# Side-chain substitutions in a minibinder against a Desulfitibacter methyltransferase

The target was the tRNA-(guanine-N1)-methyltransferase of Desulfitibacter, of which the sequence used may represent a single domain.

Target sequence: MKVTDEKSLVEKVPFRAKIDGEPIIIIKVEDELFALHNQCPHLGCALHKGELEGYFLKCPCHDWIFDIRTGEFIDATEIKLPLYQTKIEEGTVYIFKEGRVD

The binder was a 79-residue minibinder with two main helices.

Starting sequence: PPLSQMTEAQLRRKIRKLQQSAADLDRWFREVLAAAGSMSRAELRRKRMEYRYMRALIDRILRNTRRALRRARRREAAQ

A model of the two together, with the target as the first chain:
């Protein structure tokens, strides 16, 4: 699924998009792309409004912190945000909704 | 880390955080129900399903974490 041009992505600034009506964010960290659901699984808060430090995204509504590389809640890794795989081809960013493993 | 590798103190902290999360989720859903008249039936159904899923997940993790705490206490007592 085509999402955006690579040039639209700014380091550590969540880029908001939708796939089939589902809110997602794309985050660029050190030339790596991470795509995840833009809704905290706890209370549904928009994660693009949270603080990002390194690879750790803090939900703005409470103390839940997620590792964007795995989607895992750091205090209970059994809880995960849906992740999306990304691909860059000829300057265009693509995302795979099916939540492919790894 | 795997539950089997966590200390008793780490497991107690995890339980406390999960209990707080469950209480916040219950309160949030109570607010959803109080506002049900101002949302579509489809939106309400979606929020109910999200609540049920997350609440069940937290309950399962709590059960597993409490079991791990009992095992950790036995290990500490055997030393």
């Amino acid at each position: 699924m085509k999402v955006t041009d690579e040039k639209s992505l700014v380091e550590k600034v969540p880029f908001r998009a939708k796939i089939d009506g589902e809110p997602i964010i794309i985050i660029k960290v050190e030339d790596e792309l991470f795509a995840l659901h833009n809704q905290c699984p706890h209370l549904g808060c928009a994660l693009h409004k949270g603080e990002l430090e390194g690879y750790f995204l803090k939900c703005p509504c409470h103390d839940w912190i997620f590792d964007i590389r795995t989607g895992e809640f750091i205090d209970a890794t059994e809880i995960k945000l849906p992740l999306y795989q990304t691909k860059i081809e000829e300057g265009t960013v693509y995302i795979f909704k099916e939540g492919r493993v790894d | 880390p795997p539950l089997s590798q966590m200390t008793e103190a780490q497991l107690r902290r995890k339980i406390r955080k999960l209990q707080q999360s469950a209480a916040d989720l219950d309160r949030w859903f109570r607010e959803v129900l109080a506002a049900a008249g101002s949302m579509s039936r489809a939106e309400l159904r979606r929020k109910r399903m999200e609540y049920r899923y997350m609440r069940a997940l937290i309950d399962r993790i709590l059960r597993n974490t409490r079991r791990a705490l009992r095992r950790a206490r036995r290990r500490e007592a055997a030393q």

The site on the target comprised the strand residues D63 and W64 and the loop residues P41, H42, L43, C61, H62, F73, D75, A76, E78 and I79. All structures and binding outcomes described here were computed, and none was measured.

Each variant carried substitutions in the binder and was compared with the baseline, the best design up to that point. The first baseline was the starting design, which could not be placed on the target with confidence.

## 1. D24N

D24N, in helix 1, scored below the starting design and was dropped. It replaced a charged carboxylate with a neutral amide of similar size. Neither design had a reliable placement, so no contact could account for the difference.

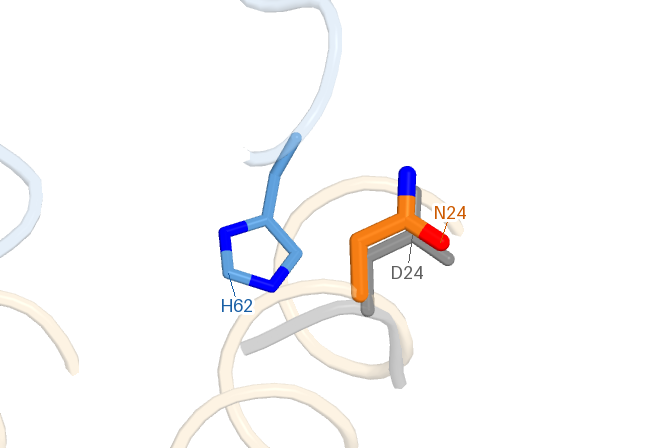
D24N near target H62, with the old binder laid onto the new pose, the old side chain in gray, the new one in orange and target residues in blue. Dashes in these pictures mark polar contacts in a single prediction; the discussion ignores those that don't recur across predictions.

## 2. T65H

With T65H, in helix 2, the design scored far above the baseline and replaced it. The binder now had a defined position, in which H65 just grazed target D75. Histidine reaches farther than threonine and can donate a hydrogen bond, which may suit an acidic neighbour, but so faint a contact did not explain so large a gain.

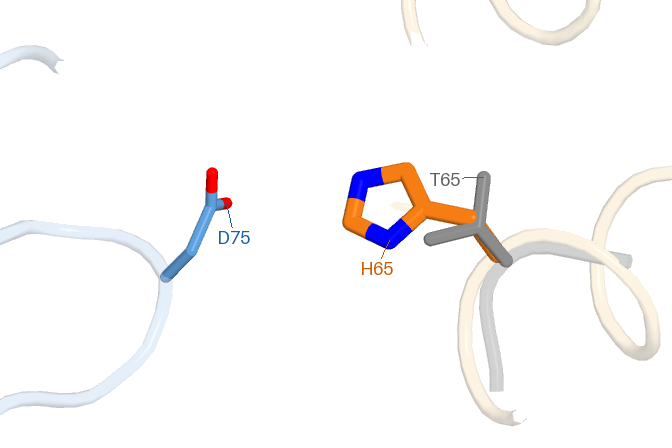
T65H beside target D75, with the old binder laid onto the new pose.

## 3. D24N

Repeated on the T65H background, D24N scored far below the baseline. Binder D24 had packed against target H62 and formed a hydrogen bond with it, whereas the asparagine variant could not be placed reliably. An amide is a weaker acceptor than a carboxylate, so the histidine probably favored the charged partner.

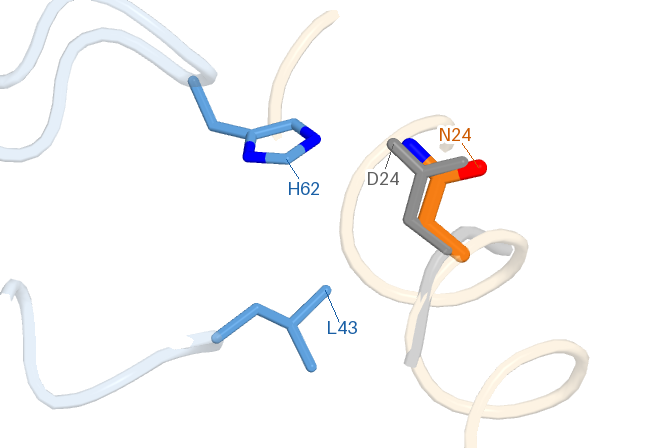
D24N with target L43 and H62, the variant laid onto the earlier design's pose.

## 4. W28M

W28M, in helix 1, scored far below the baseline. The tryptophan had rested against target L43, and with methionine the binding position became uncertain. Both residues are hydrophobic, which suggested that the broad, rigid indole covered the leucine in a way that a thin, flexible chain could not.

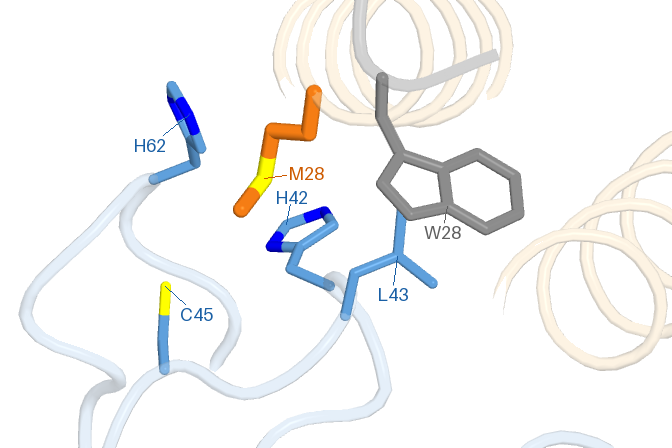
W28M with target H42, L43, C45 and H62.

## 5. H65F

The H65F variant scored far below the baseline. The histidine's light touch on target D75 gave way to a model with no dependable placement. Phenylalanine keeps an aromatic ring but lacks the polar nitrogens, and it may have been a poor neighbour for a carboxylate.

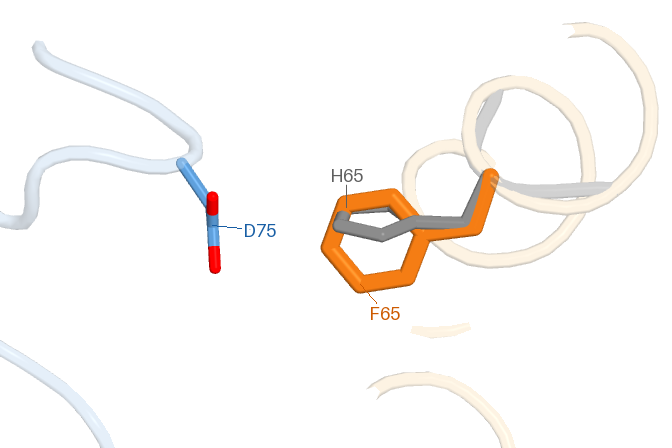
H65F beside target D75, the variant laid onto the earlier design's pose.

## 6. K14A+K17M+A56P

Together, K14A+K17M+A56P scored far below the baseline. In helix 1, binder K14 had formed a salt bridge with target D75, while K17 had both packed against and paired with target D63. Binder A56, in helix 2, had made no lasting contact. The variant could not be positioned with confidence. Removing two positive charges opposite two aspartates was a plausible cause, although the three substitutions were not separated.

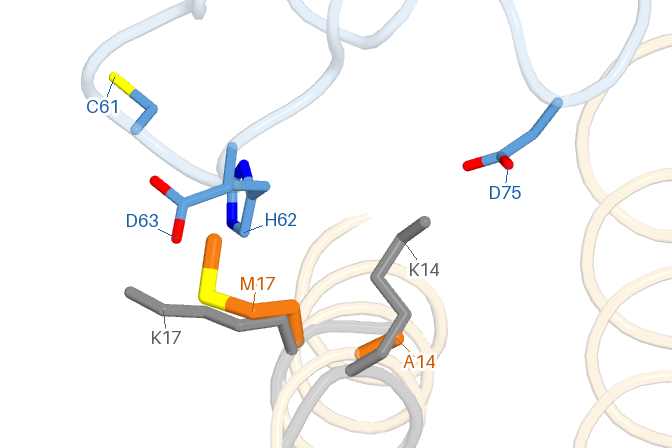
K17M and K14A with target C61, H62, D63 and D75, the variant laid onto the earlier design's pose.

## 7. L57Y

L57Y, in helix 2, produced a design that scored far below the baseline. The leucine had packed against target A76 and I79, both nonpolar, and no clear binding arrangement survived its replacement. Tyrosine's longer, rigid side chain was probably too bulky for this patch.

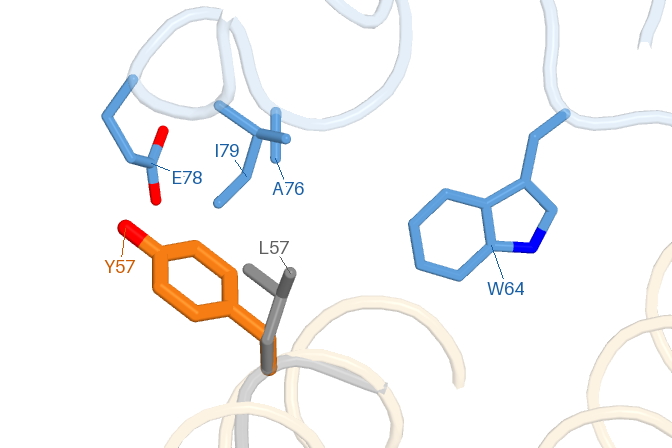
L57Y with target W64, A76, E78 and I79, the variant laid onto the earlier design's pose.

## 8. K14F

K14F scored far below the baseline. Phenylalanine cannot reproduce the lysine's salt bridge with target D75, and the placement again became unreliable. As a single substitution, it pointed more directly than variant 6 to the value of this charge pair, though the added ring may also have interfered.

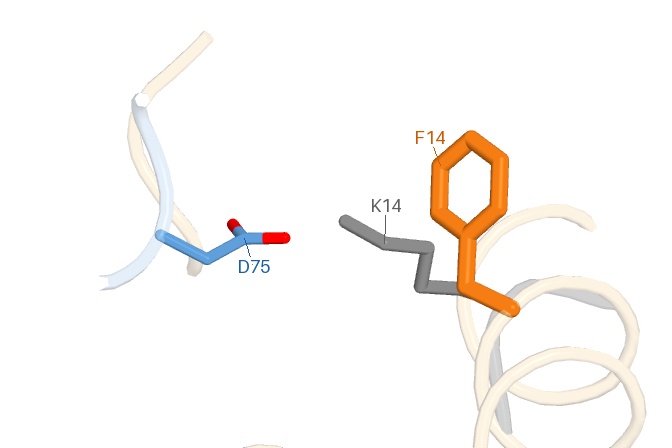
K14F beside target D75, the variant laid onto the earlier design's pose.

## 9. K17H+S21Q+L57W

The combination K17H+S21Q+L57W scored far below the baseline. Binder K17 had paired with target D63, and L57 had lain against target A76 and I79. Binder S21, in helix 1, had packed on target H42 and H62, with a backbone hydrogen bond to H42 and another hydrogen bond to W64. The variant had no trustworthy position. It largely removed a charge and enlarged two closely packed residues, and any of these changes could have been responsible.

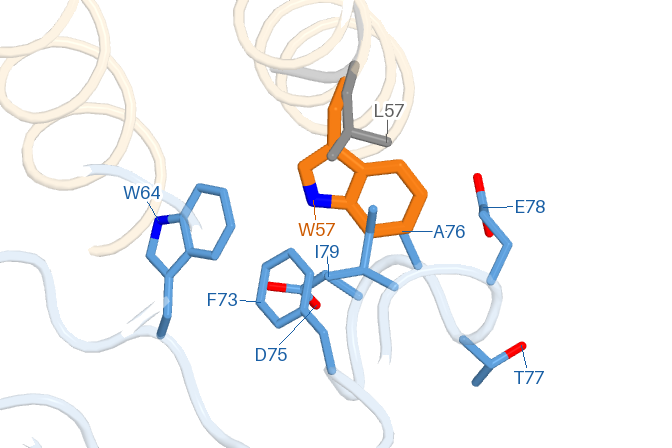
L57W with target W64, F73, D75, A76, T77, E78 and I79, the variant laid onto the earlier design's pose.

## 10. E50K

E50K, in helix 2, scored above the baseline and was carried forward. The glutamate had made no persistent contact, whereas the lysine formed a hydrogen bond to the backbone of target H42. Binder L25 also began to pack against target L43. Lysine can donate a hydrogen bond to a backbone carbonyl and glutamate cannot, so the new residue may have helped anchor this loop.

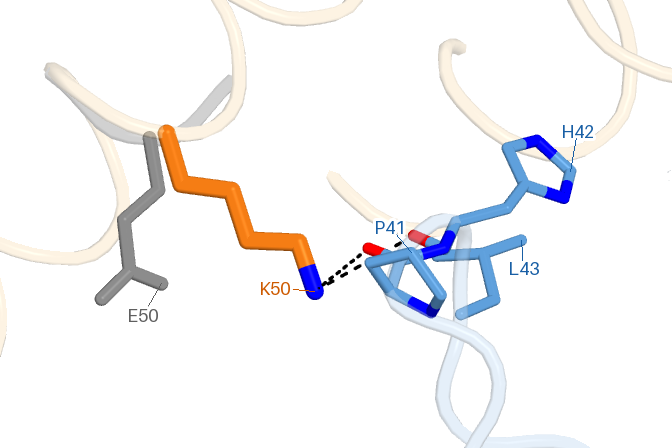
E50K with target P41, H42 and L43.

## 11. S21I

On its own, S21I scored far below the baseline. The serine had sat among target H42, H62 and W64, forming hydrogen bonds with H42 and W64, but the isoleucine variant could not be placed with confidence. A branched side chain without a hydroxyl presumably crowded the three rings and gave up a polar interaction.

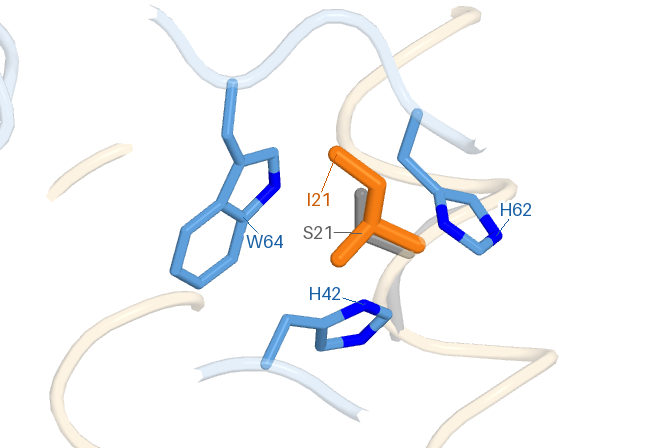
S21I among target H42, H62 and W64, the variant laid onto the earlier design's pose.

## 12. D24K

The charge reversal D24K scored far below the baseline. The aspartate's hydrogen bond and packing with target H62 gave way to an uncertain placement. Taken with D24N, this suggested that the histidine was best matched by a short, acidic acceptor.

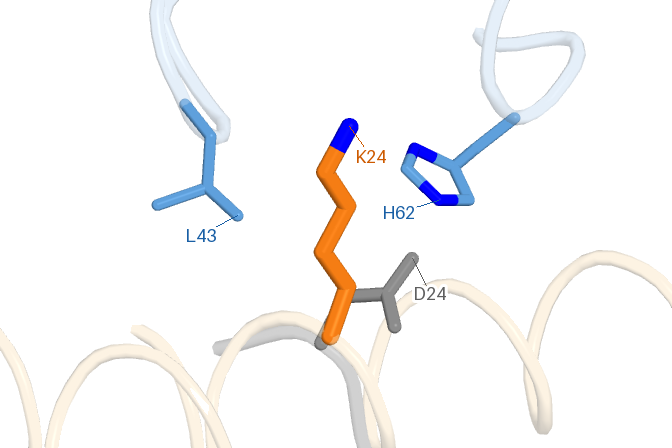
D24K with target L43 and H62.

## 13. Y53F

Y53F, in helix 2, scored above the baseline and became the new one. Both the old and the new ring packed against target I79, so the contacts did not explain the gain. Removing the hydroxyl may simply have made the ring a better match for a nonpolar surface.

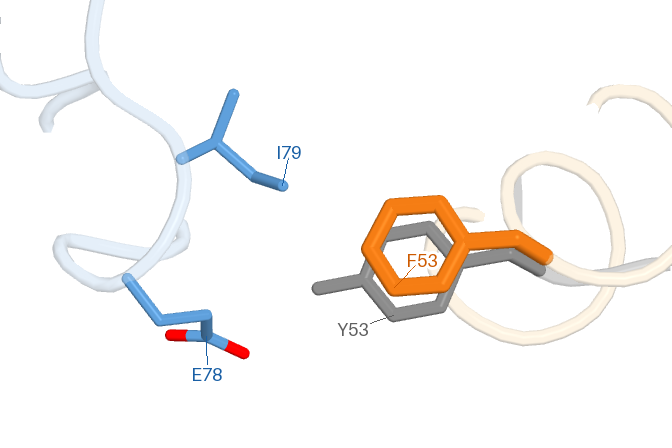
Y53F with target E78 and I79.

## 14. I15V+A56P+I61V

I15V+A56P+I61V scored above the baseline, and all three substitutions were retained. Binder positions 15, in helix 1, and 56, in helix 2, had no lasting target contact before or after. Also in helix 2, I61 had packed against target F73, D75 and A76, while the smaller valine reached only D75.

Other contacts shifted as well. Binder L25 gained packing on target H42, K50 a hydrogen bond to the backbone of target P41, and F53 packing on target E78. Binder K17 lost its salt bridge with target D63, and L57 its contact with target A76. The helices may have settled differently on the site, but no single substitution could be credited. Proline, which often disrupts helices, was tolerated here, making it a less likely cause of the drop in variant 6.

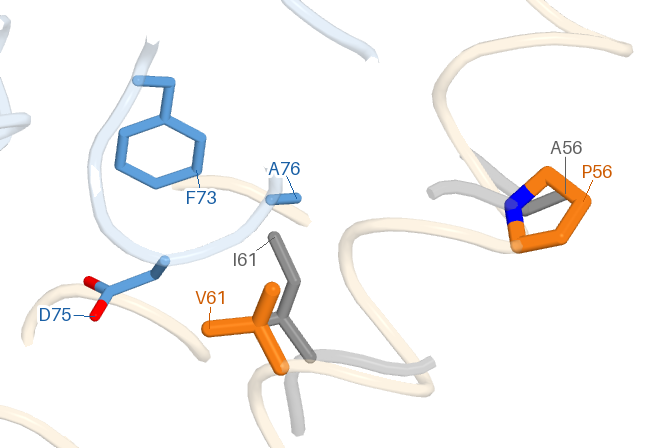
I61V and A56P with target F73, D75 and A76.

## 15. K50L

With K50L, the design scored below the baseline. The lysine had formed hydrogen bonds to the backbone of target P41 and H42, while leucine made no consistent contact. This supported the inference that the position's value lay in its charged donor group.

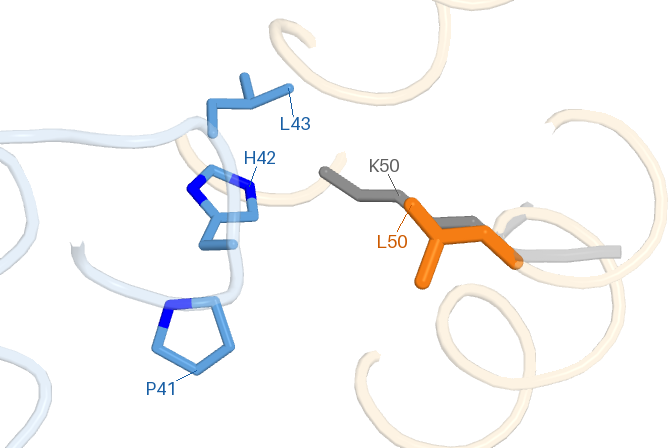
K50L with target P41, H42 and L43.

## 16. H65N

H65N scored about level with the baseline, and histidine was kept. Binder H65 had packed against target D75, whereas asparagine had no stable contact, so that packing appeared dispensable by this stage. The two residues offer a polar nitrogen at a similar reach, which threonine and phenylalanine lack, but the contacts did not establish that this mattered.

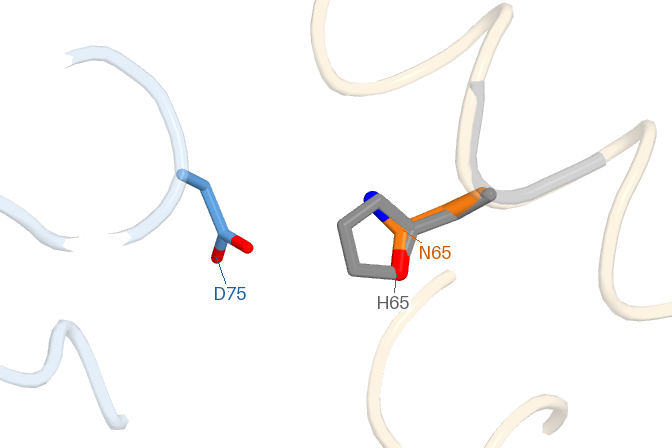
H65N beside target D75.

## 17. K50E

The reversion K50E scored far below the baseline. The hydrogen bonds to the backbone of target P41 and H42 disappeared, and glutamate formed nothing lasting in their place. The drop exceeded that seen with leucine, perhaps because a negative charge is unfavorable near backbone carbonyls.

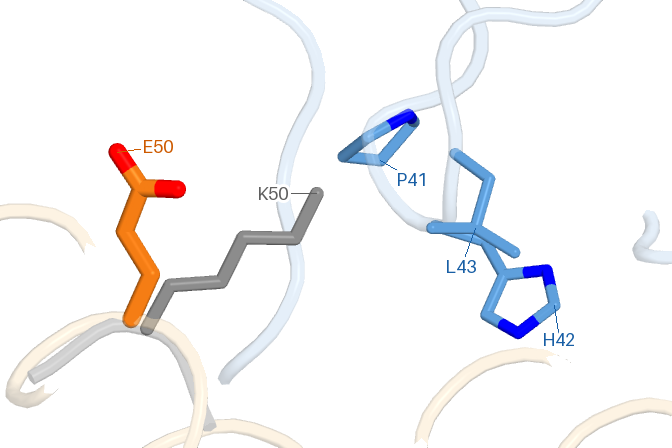
K50E with target P41, H42 and L43.

## 18. K14R+K50N+V61I

K14R+K50N+V61I scored far below the baseline. Binder K14 had paired with target D75, V61 had packed on the same aspartate, and K50 had bonded to the backbone of target P41 and H42. The variant had no reliable placement. Arginine preserved the charge at position 14, and isoleucine had served at position 61 earlier, so the short, neutral N50 was a reasonable suspect, though its effect was not isolated.

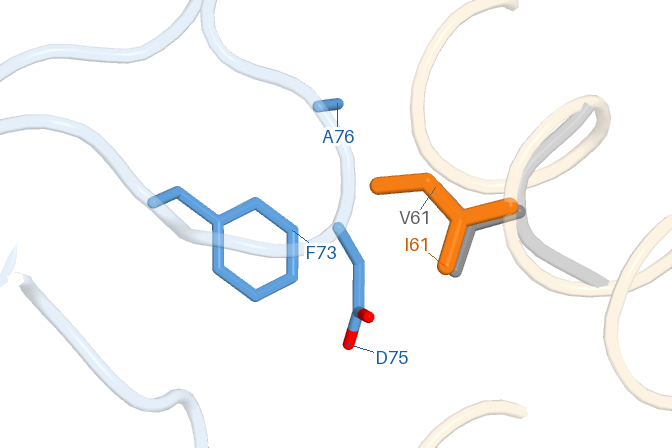
V61I with target F73, D75 and A76, the variant laid onto the earlier design's pose.

## The final design and the requirements of the site

The best design was variant 14, which carried I15V+E50K+Y53F+A56P+I61V+T65H. It scored far above the starting design, and its interface was predicted with confidence.

Final sequence: PPLSQMTEAQLRRKVRKLQQSAADLDRWFREVLAAAGSMSRAELRRKRMKYRFMRPLIDRVLRNHRRALRRARRREAAQ

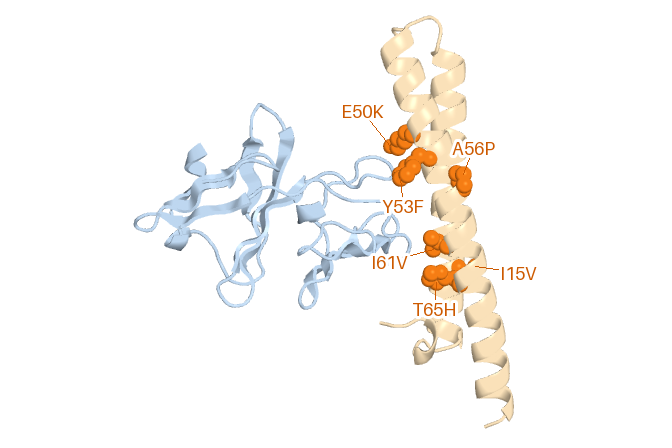
The final complex, with the target in pale blue, the binder in pale orange and the side chains that differ from the start as orange spheres.

On helix 1, the predictions favored lysine at position 14 opposite target D75, a small serine at 21 beside target H42 and W64, aspartate at 24 against target H62, and tryptophan at 28 over target L43. Binder R13 paired with target D63, K17 packed on target H62 and D63, and L25 lay against target H42 and L43, although none of these was tested alone.

On helix 2, the predictions favored lysine at 50 for the backbone of target P41 and H42, and phenylalanine at 53 and leucine at 57 against target E78 and I79. Beside target D75, valine was accommodated at 61, and histidine or asparagine served at 65. Three untested binder residues completed the interface: M54 packed on target P41, H42, W64 and I79, I58 rested on target W64, and R60 paired with target E78.

The predictions disfavored removing the charge at binder positions 14, 24 or 50, and especially reversing it at 24 or 50. They also argued against added bulk at 21 or 57, methionine at 28, and threonine or phenylalanine at 65. Overall, they favored closely fitted nonpolar side chains over target L43 and I79, bordered by charged groups matched to the target's acids, histidine and exposed backbone.